The starting design is a nanobody that sits against the helices of an AraC family transcriptional regulator from Pseudomonadota, touching it with all three CDR loops.

The target sequence is MLRVARALIDDPADARAIDAWAALACVSERTLSRRFVEETGFSFRVWRQRAKLMRALEMLAEGQAVTTIALDLGYATASGFIALFRRTFGEPPAAYRADVIDAGRVDP

The nanobody starts as EVQVVESGGGLVQPGGSLRLSCAASGFNFGGIIVFMGWYRQAPGNQHERVAIISYRGTTNYPDSVKGRFTISRDNAKNTGYLQMNSLKSEDTAVYYCAARLLGVGLRSYWGQGTQVTVSS

Here is the predicted structure of the unmutated complex.
Amino acid sequence: MLRVARALIDDPADARAIDAWAALACVSERTLSRRFVEETGFSFRVWRQRAKLMRALEMLAEGQAVTTIALDLGYATASGFIALFRRTFGEPPAAYRADVIDAGRVDP
Amino acid sequence: EVQVVESGGGLVQPGGSLRLSCAASGFNFGGIIVFMGWYRQAPGNQHERVAIISYRGTTNYPDSVKGRFTISRDNAKNTGYLQMNSLKSEDTAVYYCAARLLGVGLRSYWGQGTQVTVSS
């Protein structure tokens, strides 16, 4: 379970479904799902989404274009990615380019 | 509760070195440090970023410290380090560790600060 969560962080573009990951971990899909929530506090789907957003922050800090980030992380459109990013972080991706730690939380 | 705690500050002469440590704790396995950074603030000034390191080890430094300061991290220990060499009087400040976590929200956590004084 911890290895699956870390693997998603290490390669957020990996599109394998939960059943493929369960097979790799030699457990049932139900067992993986349950243990995933117990150990991470998030469902597999939410964890994957957050792993992609973590990678997006890294790519923003590297200066990559938002459209490139969205495509590389498997989002259908840049606008869909921007909406999700904004829902999650409270600010659009552009706000984080200068300082990925301080940007969305700089407000006194 | 998530905590970020700095250590290693102190008094040092110009040209000297210090190594700061930052320990993050109080989160379960799902709490992964996306970015760890060091900031500093001298009296009367806004805080200034002096180093950031990503989960994958990509670093960034402002020109004022580039070549003198080195940030590193140990992901297994949730600990970061700032090696400060060739210290100057203008490096005197309170140094803060900060981390952006994945897990309990995608938020930033800040330490209470450690004083670094560079004086002859």

Numbering is sequential along each chain and follows no antibody scheme. The binder's Ile32, Val34, Tyr55 and Leu102 cover a hydrophobic patch around target Ile9, Trp47 and Met54, while its framework meets the stretch from target Ala98 to Asp102. Every structure and outcome here is computed; none is measured.

We begin with Arg107Gln, at a CDR3 residue with no lasting target contact. The prediction is essentially no change from the starting design. Glutamine finds no partner either, which probably explains the indifference.

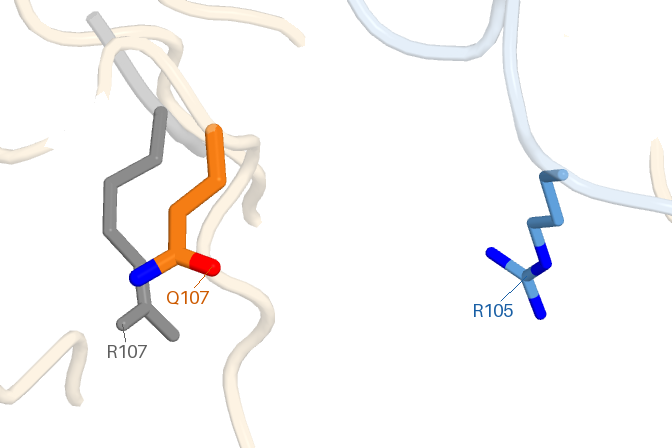
Arg107Gln is shown near target Arg105, with the old side chain gray, the new one orange and the target blue. These views use one predicted model apiece and draw its polar contacts as dashes; some don't hold up in repeat predictions, and the text doesn't count them.

Next comes Ser54Lys+Arg100Val. Ser54 in CDR2 rests against target Glu58, and Arg100 in CDR3 hydrogen-bonds to the target backbone at Val100 and Ile101. Our model estimates that the pair diminishes binding. No reliable pose emerges, so we cannot separate losing those bonds from having to accommodate a lysine.

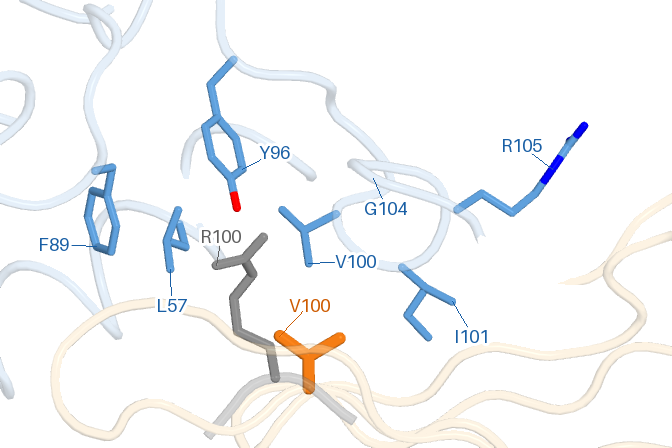
Arg100Val appears with target Tyr96, Val100 and Ile101.

In Ile32Leu+Leu102Tyr, both old residues touch target Ile9 and Trp47, and Leu102 also reaches target Arg50 and Met54. For complex formation, the computed consequence is no real difference. Those contacts persist, and the tyrosine adds hydrogen bonds to the target backbone at Trp47 and Ala51, perhaps only repaying the cost of burying its hydroxyl.

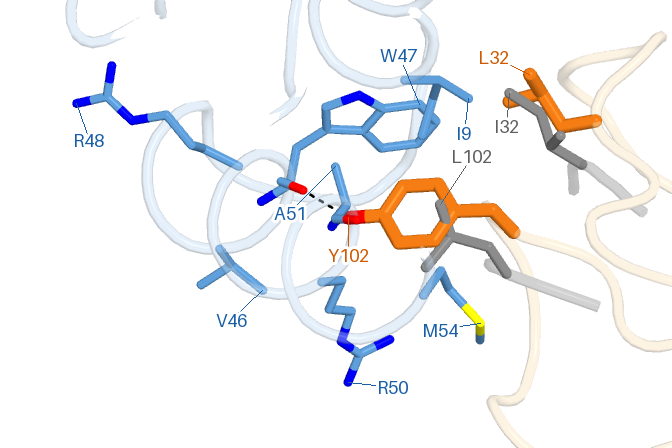
Ile32Leu+Leu102Tyr is shown with target Ile9, Trp47, Ala51 and Met54.

Gly103Asn adds a side chain where CDR3 grazes target Phe42 and Arg50. In this variant, predicted recognition of the target is about the same. Asparagine settles against that phenylalanine, apparently too small an addition to matter.

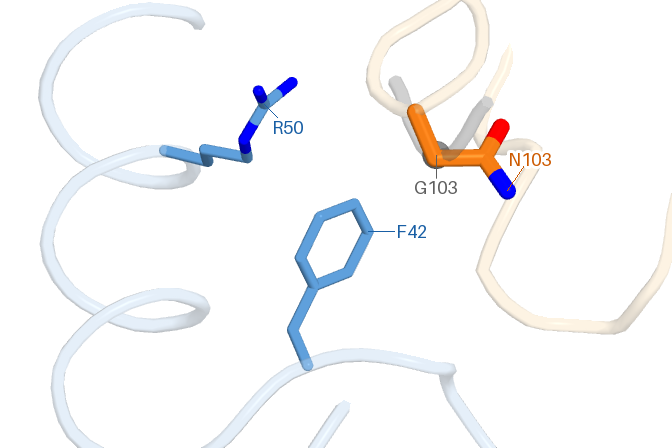
Gly103Asn sits beside target Phe42 and Arg50.

Now take Phe29Asn+Arg56Asp. Phe29 in CDR1 lies on target Leu2 and Ala5. Arg56 in CDR2, though close to the target's positive Arg55, forms a salt bridge with target Glu58 and hydrogen-bonds to the target backbone at Ile9 and Asp10. The variant is expected to bind far worse, and has no dependable pose. Charge repulsion is plausible, but this trial cannot apportion the blame.

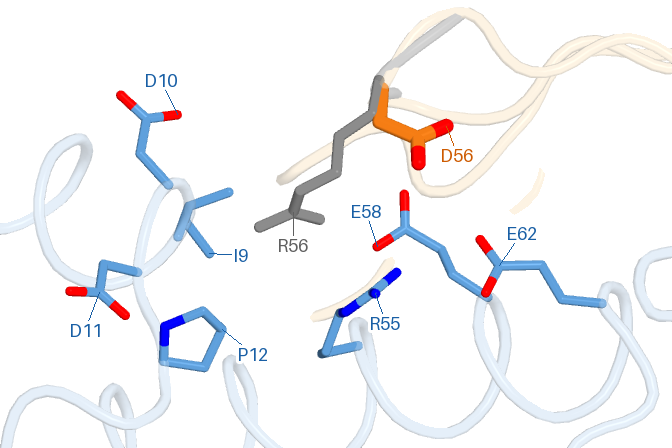
Arg56Asp, laid onto the earlier pose, appears with target Asp10, Arg55 and Glu58.

Asn28Thr changes a CDR1 residue that just brushes target Glu39. The prediction puts it level with the running best. Threonine makes no steady contact, suggesting that this edge position contributes little.

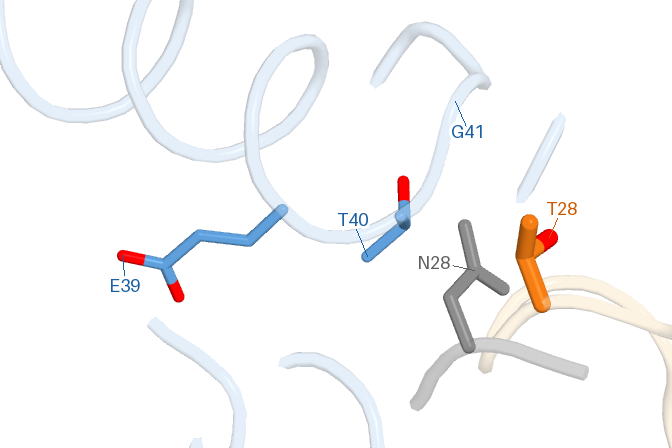
Asn28Thr is shown near target Glu39, Thr40 and Gly41.

Phe29Leu+Phe35Pro removes two CDR1 rings, the first on target Leu2 and Ala5, the second on target Leu57, Glu58, Ala61, Val100 and Ile101. We estimate that this weakens binding. Both replacements only skim the target, so lost packing is a likely cause, and proline may also strain the backbone.

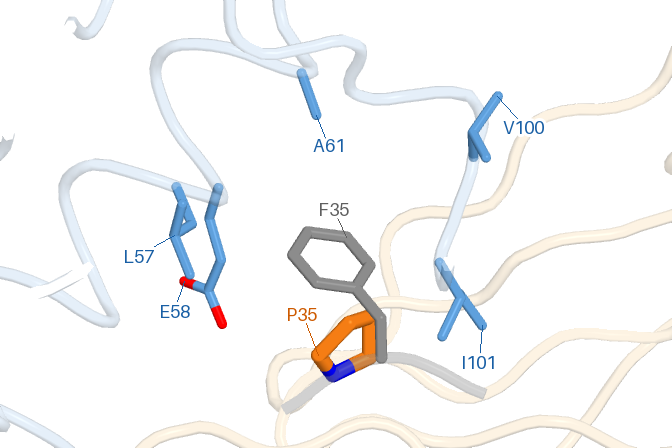
Phe35Pro appears with target Leu57, Ala61 and Ile101.

Val34Trp enlarges a CDR1 residue resting on target Met54. The computed consequence for complex formation is a large loss. There is no trustworthy pose to inspect, but tryptophan is probably too bulky for this central spot.

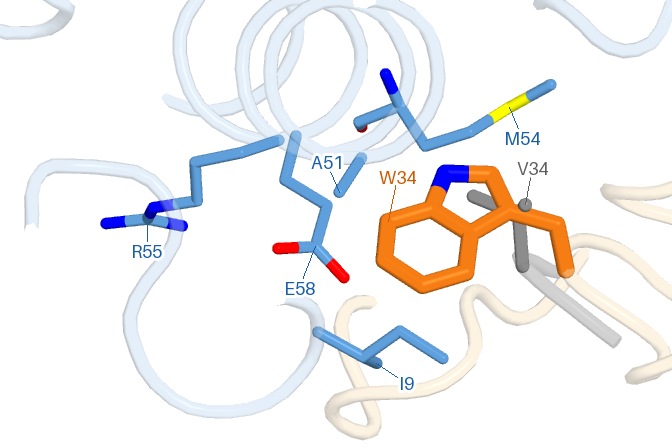
Val34Trp is shown with target Ile9, Met54 and Glu58.

Here is Arg56Asp alone, replacing the arginine that engages target Ile9, Asp10 and Glu58. Predicted recognition is far poorer, again without a reliable pose. This edit therefore suffices for a large loss, probably because it puts a negative charge between two target acids.

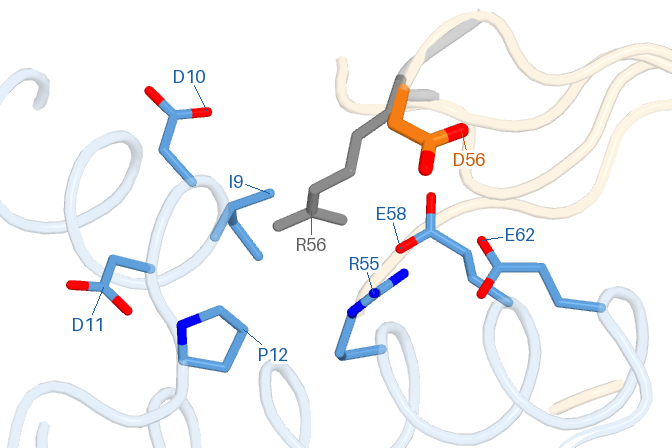
Arg56Asp is overlaid on the earlier pose beside target Ile9, Asp10 and Glu58.

Still working from the starting design, Phe29Ser+Arg56Tyr replaces that same arginine and the ring on target Leu2 and Ala5. The variant is predicted to bind better and becomes the running best. Ser29 hydrogen-bonds to the backbone of target Glu39. Tyr56 keeps the bond to target Ile9 and lies against target Arg55 and Glu58, plausibly easing repulsion from that arginine. The pose also shifts, letting binder Gly30 bond to target Arg50, so neither edit can claim sole credit.

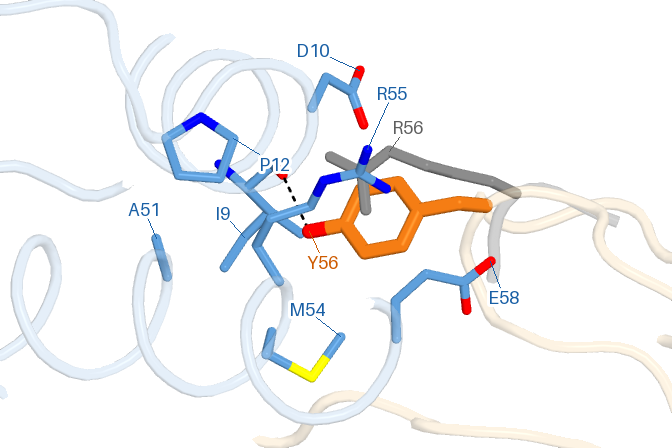
Arg56Tyr appears with target Ile9, Arg55 and Glu58.

On this new background we have Phe35Tyr+Tyr55Phe. Phe35 now touches target Val100, while Tyr55 in CDR2 covers target Ile9 and Met54 and hydrogen-bonds to target Asp10. The prediction is a regression from the running best. Tyr35 meets target Ala98 instead, and Phe55 keeps the packing but loses the hydrogen bond. That missing bond may matter, though either edit could be responsible.

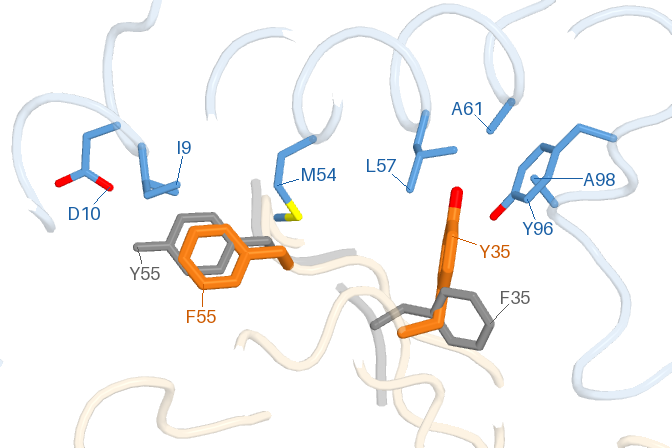
Phe35Tyr+Tyr55Phe is shown with target Ile9, Asp10, Met54 and Ala98.

Gly30Thr+Ser108Phe alters the glycine whose backbone bonds to target Arg50 and a CDR3 serine that grazes target Val100. Our model estimates that binding falls sharply. No convincing pose results; added bulk at either site, or lost glycine flexibility, could be the reason.

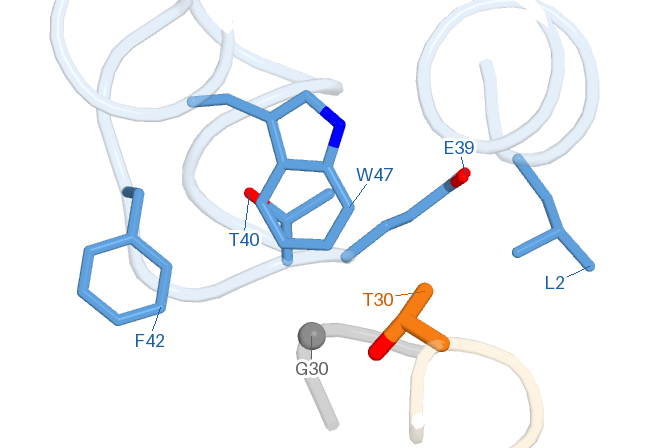
Gly30Thr appears near target Glu39, Phe42 and Trp47.

Val34Ile extends a side chain now touching target Met54 and Leu57. For complex formation, the modelled difference is negligible, and valine stays. Isoleucine keeps both contacts, suggesting room for one extra carbon, though apparently not for tryptophan's rings.

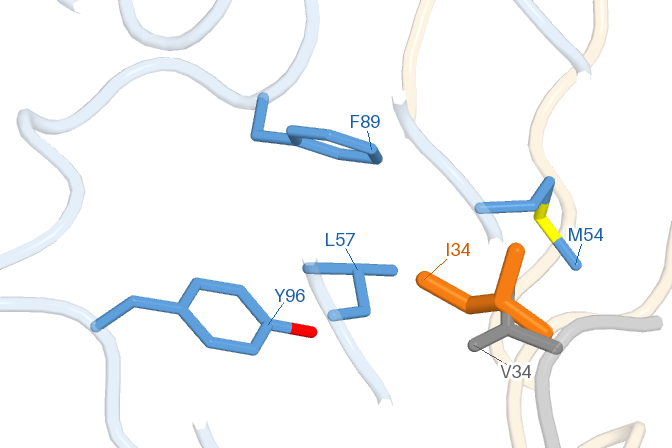
Val34Ile sits beside target Met54 and Leu57.

Ser108Asp puts a charge where serine lightly touches target Val100. Predicted recognition is far better, and we carry the edit forward. Aspartate packs against that valine, while binder Arg100 gains packing and a hydrogen bond with target Tyr96. Attraction to nearby target Arg105 might help, but no salt bridge appears, and the contacts only partly explain so large a gain.

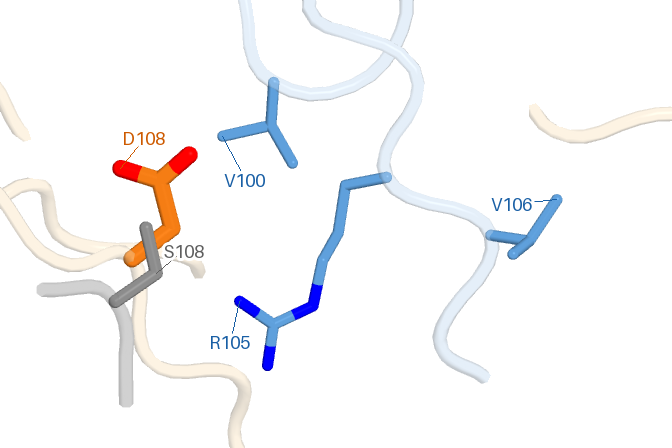
Ser108Asp is shown with target Val100, Arg105 and Val106.

Tyr56Arg restores the original residue where tyrosine meets target Ile9, Asp10 and Glu58. This variant is expected to bind worse. Arginine regains its salt bridge with target Glu58 but again sits close to target Arg55. A neutral ring seems to suit this patch of mixed charges better than either charge tried.

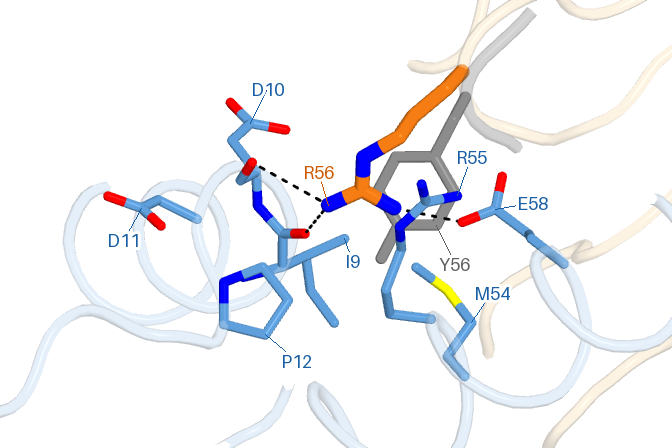
Tyr56Arg appears with target Asp10, Arg55 and Glu58.

Next door, Tyr55Arg replaces the ring that covers target Ile9 and Met54 and bonds to target Asp10. The prediction is a large regression from the running best. Arginine retains the packing and even forms a salt bridge with that aspartate, while binder Tyr39 loses contact with target Asp99 and Val100. The bridge probably cannot repay placing a charge on a hydrophobic patch.

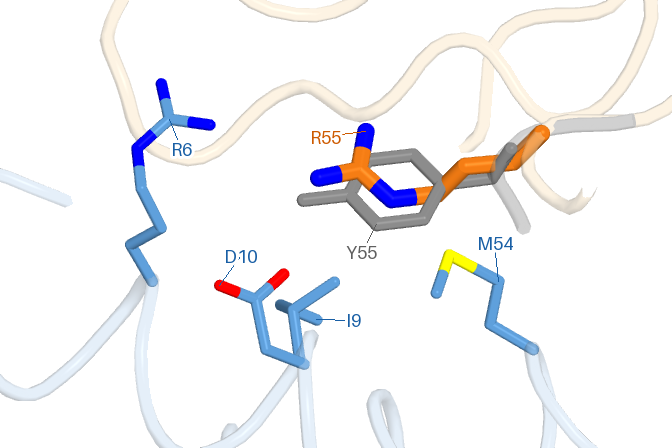
Tyr55Arg is shown with target Arg6, Ile9, Asp10 and Met54.

Leu106Asn changes a CDR3 leucine nestled against target Leu57, Phe89 and Tyr96. We estimate that it greatly diminishes binding. Asparagine only brushes target Phe89 and Glu91, the pose moves, and binder Tyr39 loses contacts. A polar amide of similar size appears to be no substitute for this hydrophobic anchor.

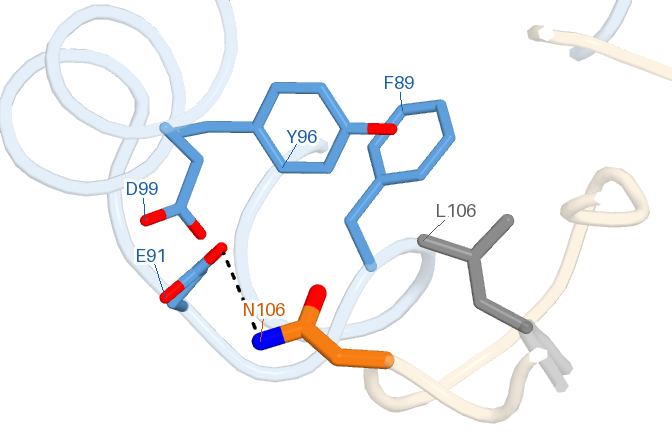
Leu106Asn appears with target Phe89, Glu91 and Tyr96, the old binder laid onto the new pose.

Ser54Tyr replaces a serine that now hydrogen-bonds to target Glu58. The computed consequence for complex formation is a gain, and the edit is kept. The ring lies on target Glu58 and Ala61, and the tyrosine hydrogen-bonds to target Tyr96 and the backbone of target Ala98. It likely helps by spanning a gap that serine cannot.

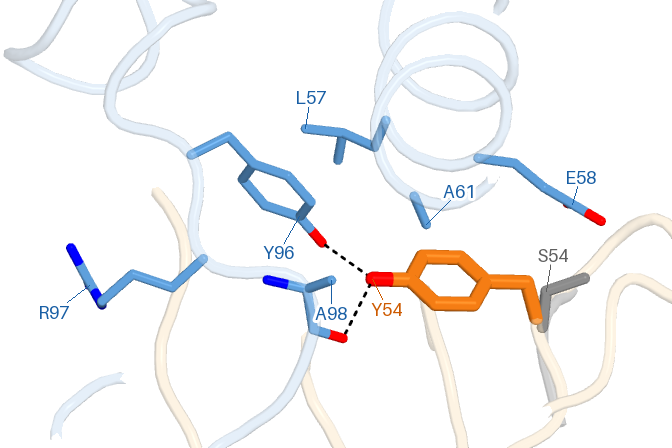
Ser54Tyr is shown with target Glu58, Ala61, Tyr96 and Ala98.

The best design overall is thus Phe29Ser+Ser54Tyr+Arg56Tyr+Ser108Asp, with a confidently modelled interface and far better predicted binding than the start.

Its sequence is EVQVVESGGGLVQPGGSLRLSCAASGFNSGGIIVFMGWYRQAPGNQHERVAIIYYYGTTNYPDSVKGRFTISRDNAKNTGYLQMNSLKSEDTAVYYCAARLLGVGLRDYWGQGTQVTVSS

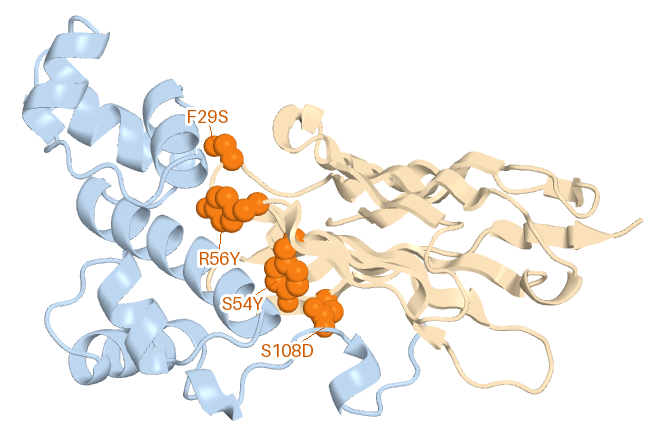
The whole final complex shows the target in pale blue, the binder in pale orange and the changed side chains as orange spheres.

So what does this target want? The predictions favor hydrophobic cover for its Ile9, Trp47, Met54, Leu57 and Phe89, supplied by binder positions 32, 34, 55, 102 and 106. That means a compact valine or isoleucine at 34 and leucine at 106, with some latitude at 32 and 102. In CDR2 they favor tyrosines at 54, 55 and 56, which combine packing with hydrogen bonds around target Asp10 and Glu58. They also favor aspartate at binder position 108, near where the framework's Tyr39 and Arg49 hold the target's Asp99 to Ile101.

On the binder, the predictions argue against great bulk at 34, a polar residue at 106, arginine at 55 and either charge at 56, especially a negative one. At 55 and 56, a neutral ring is predicted to serve better than a salt bridge.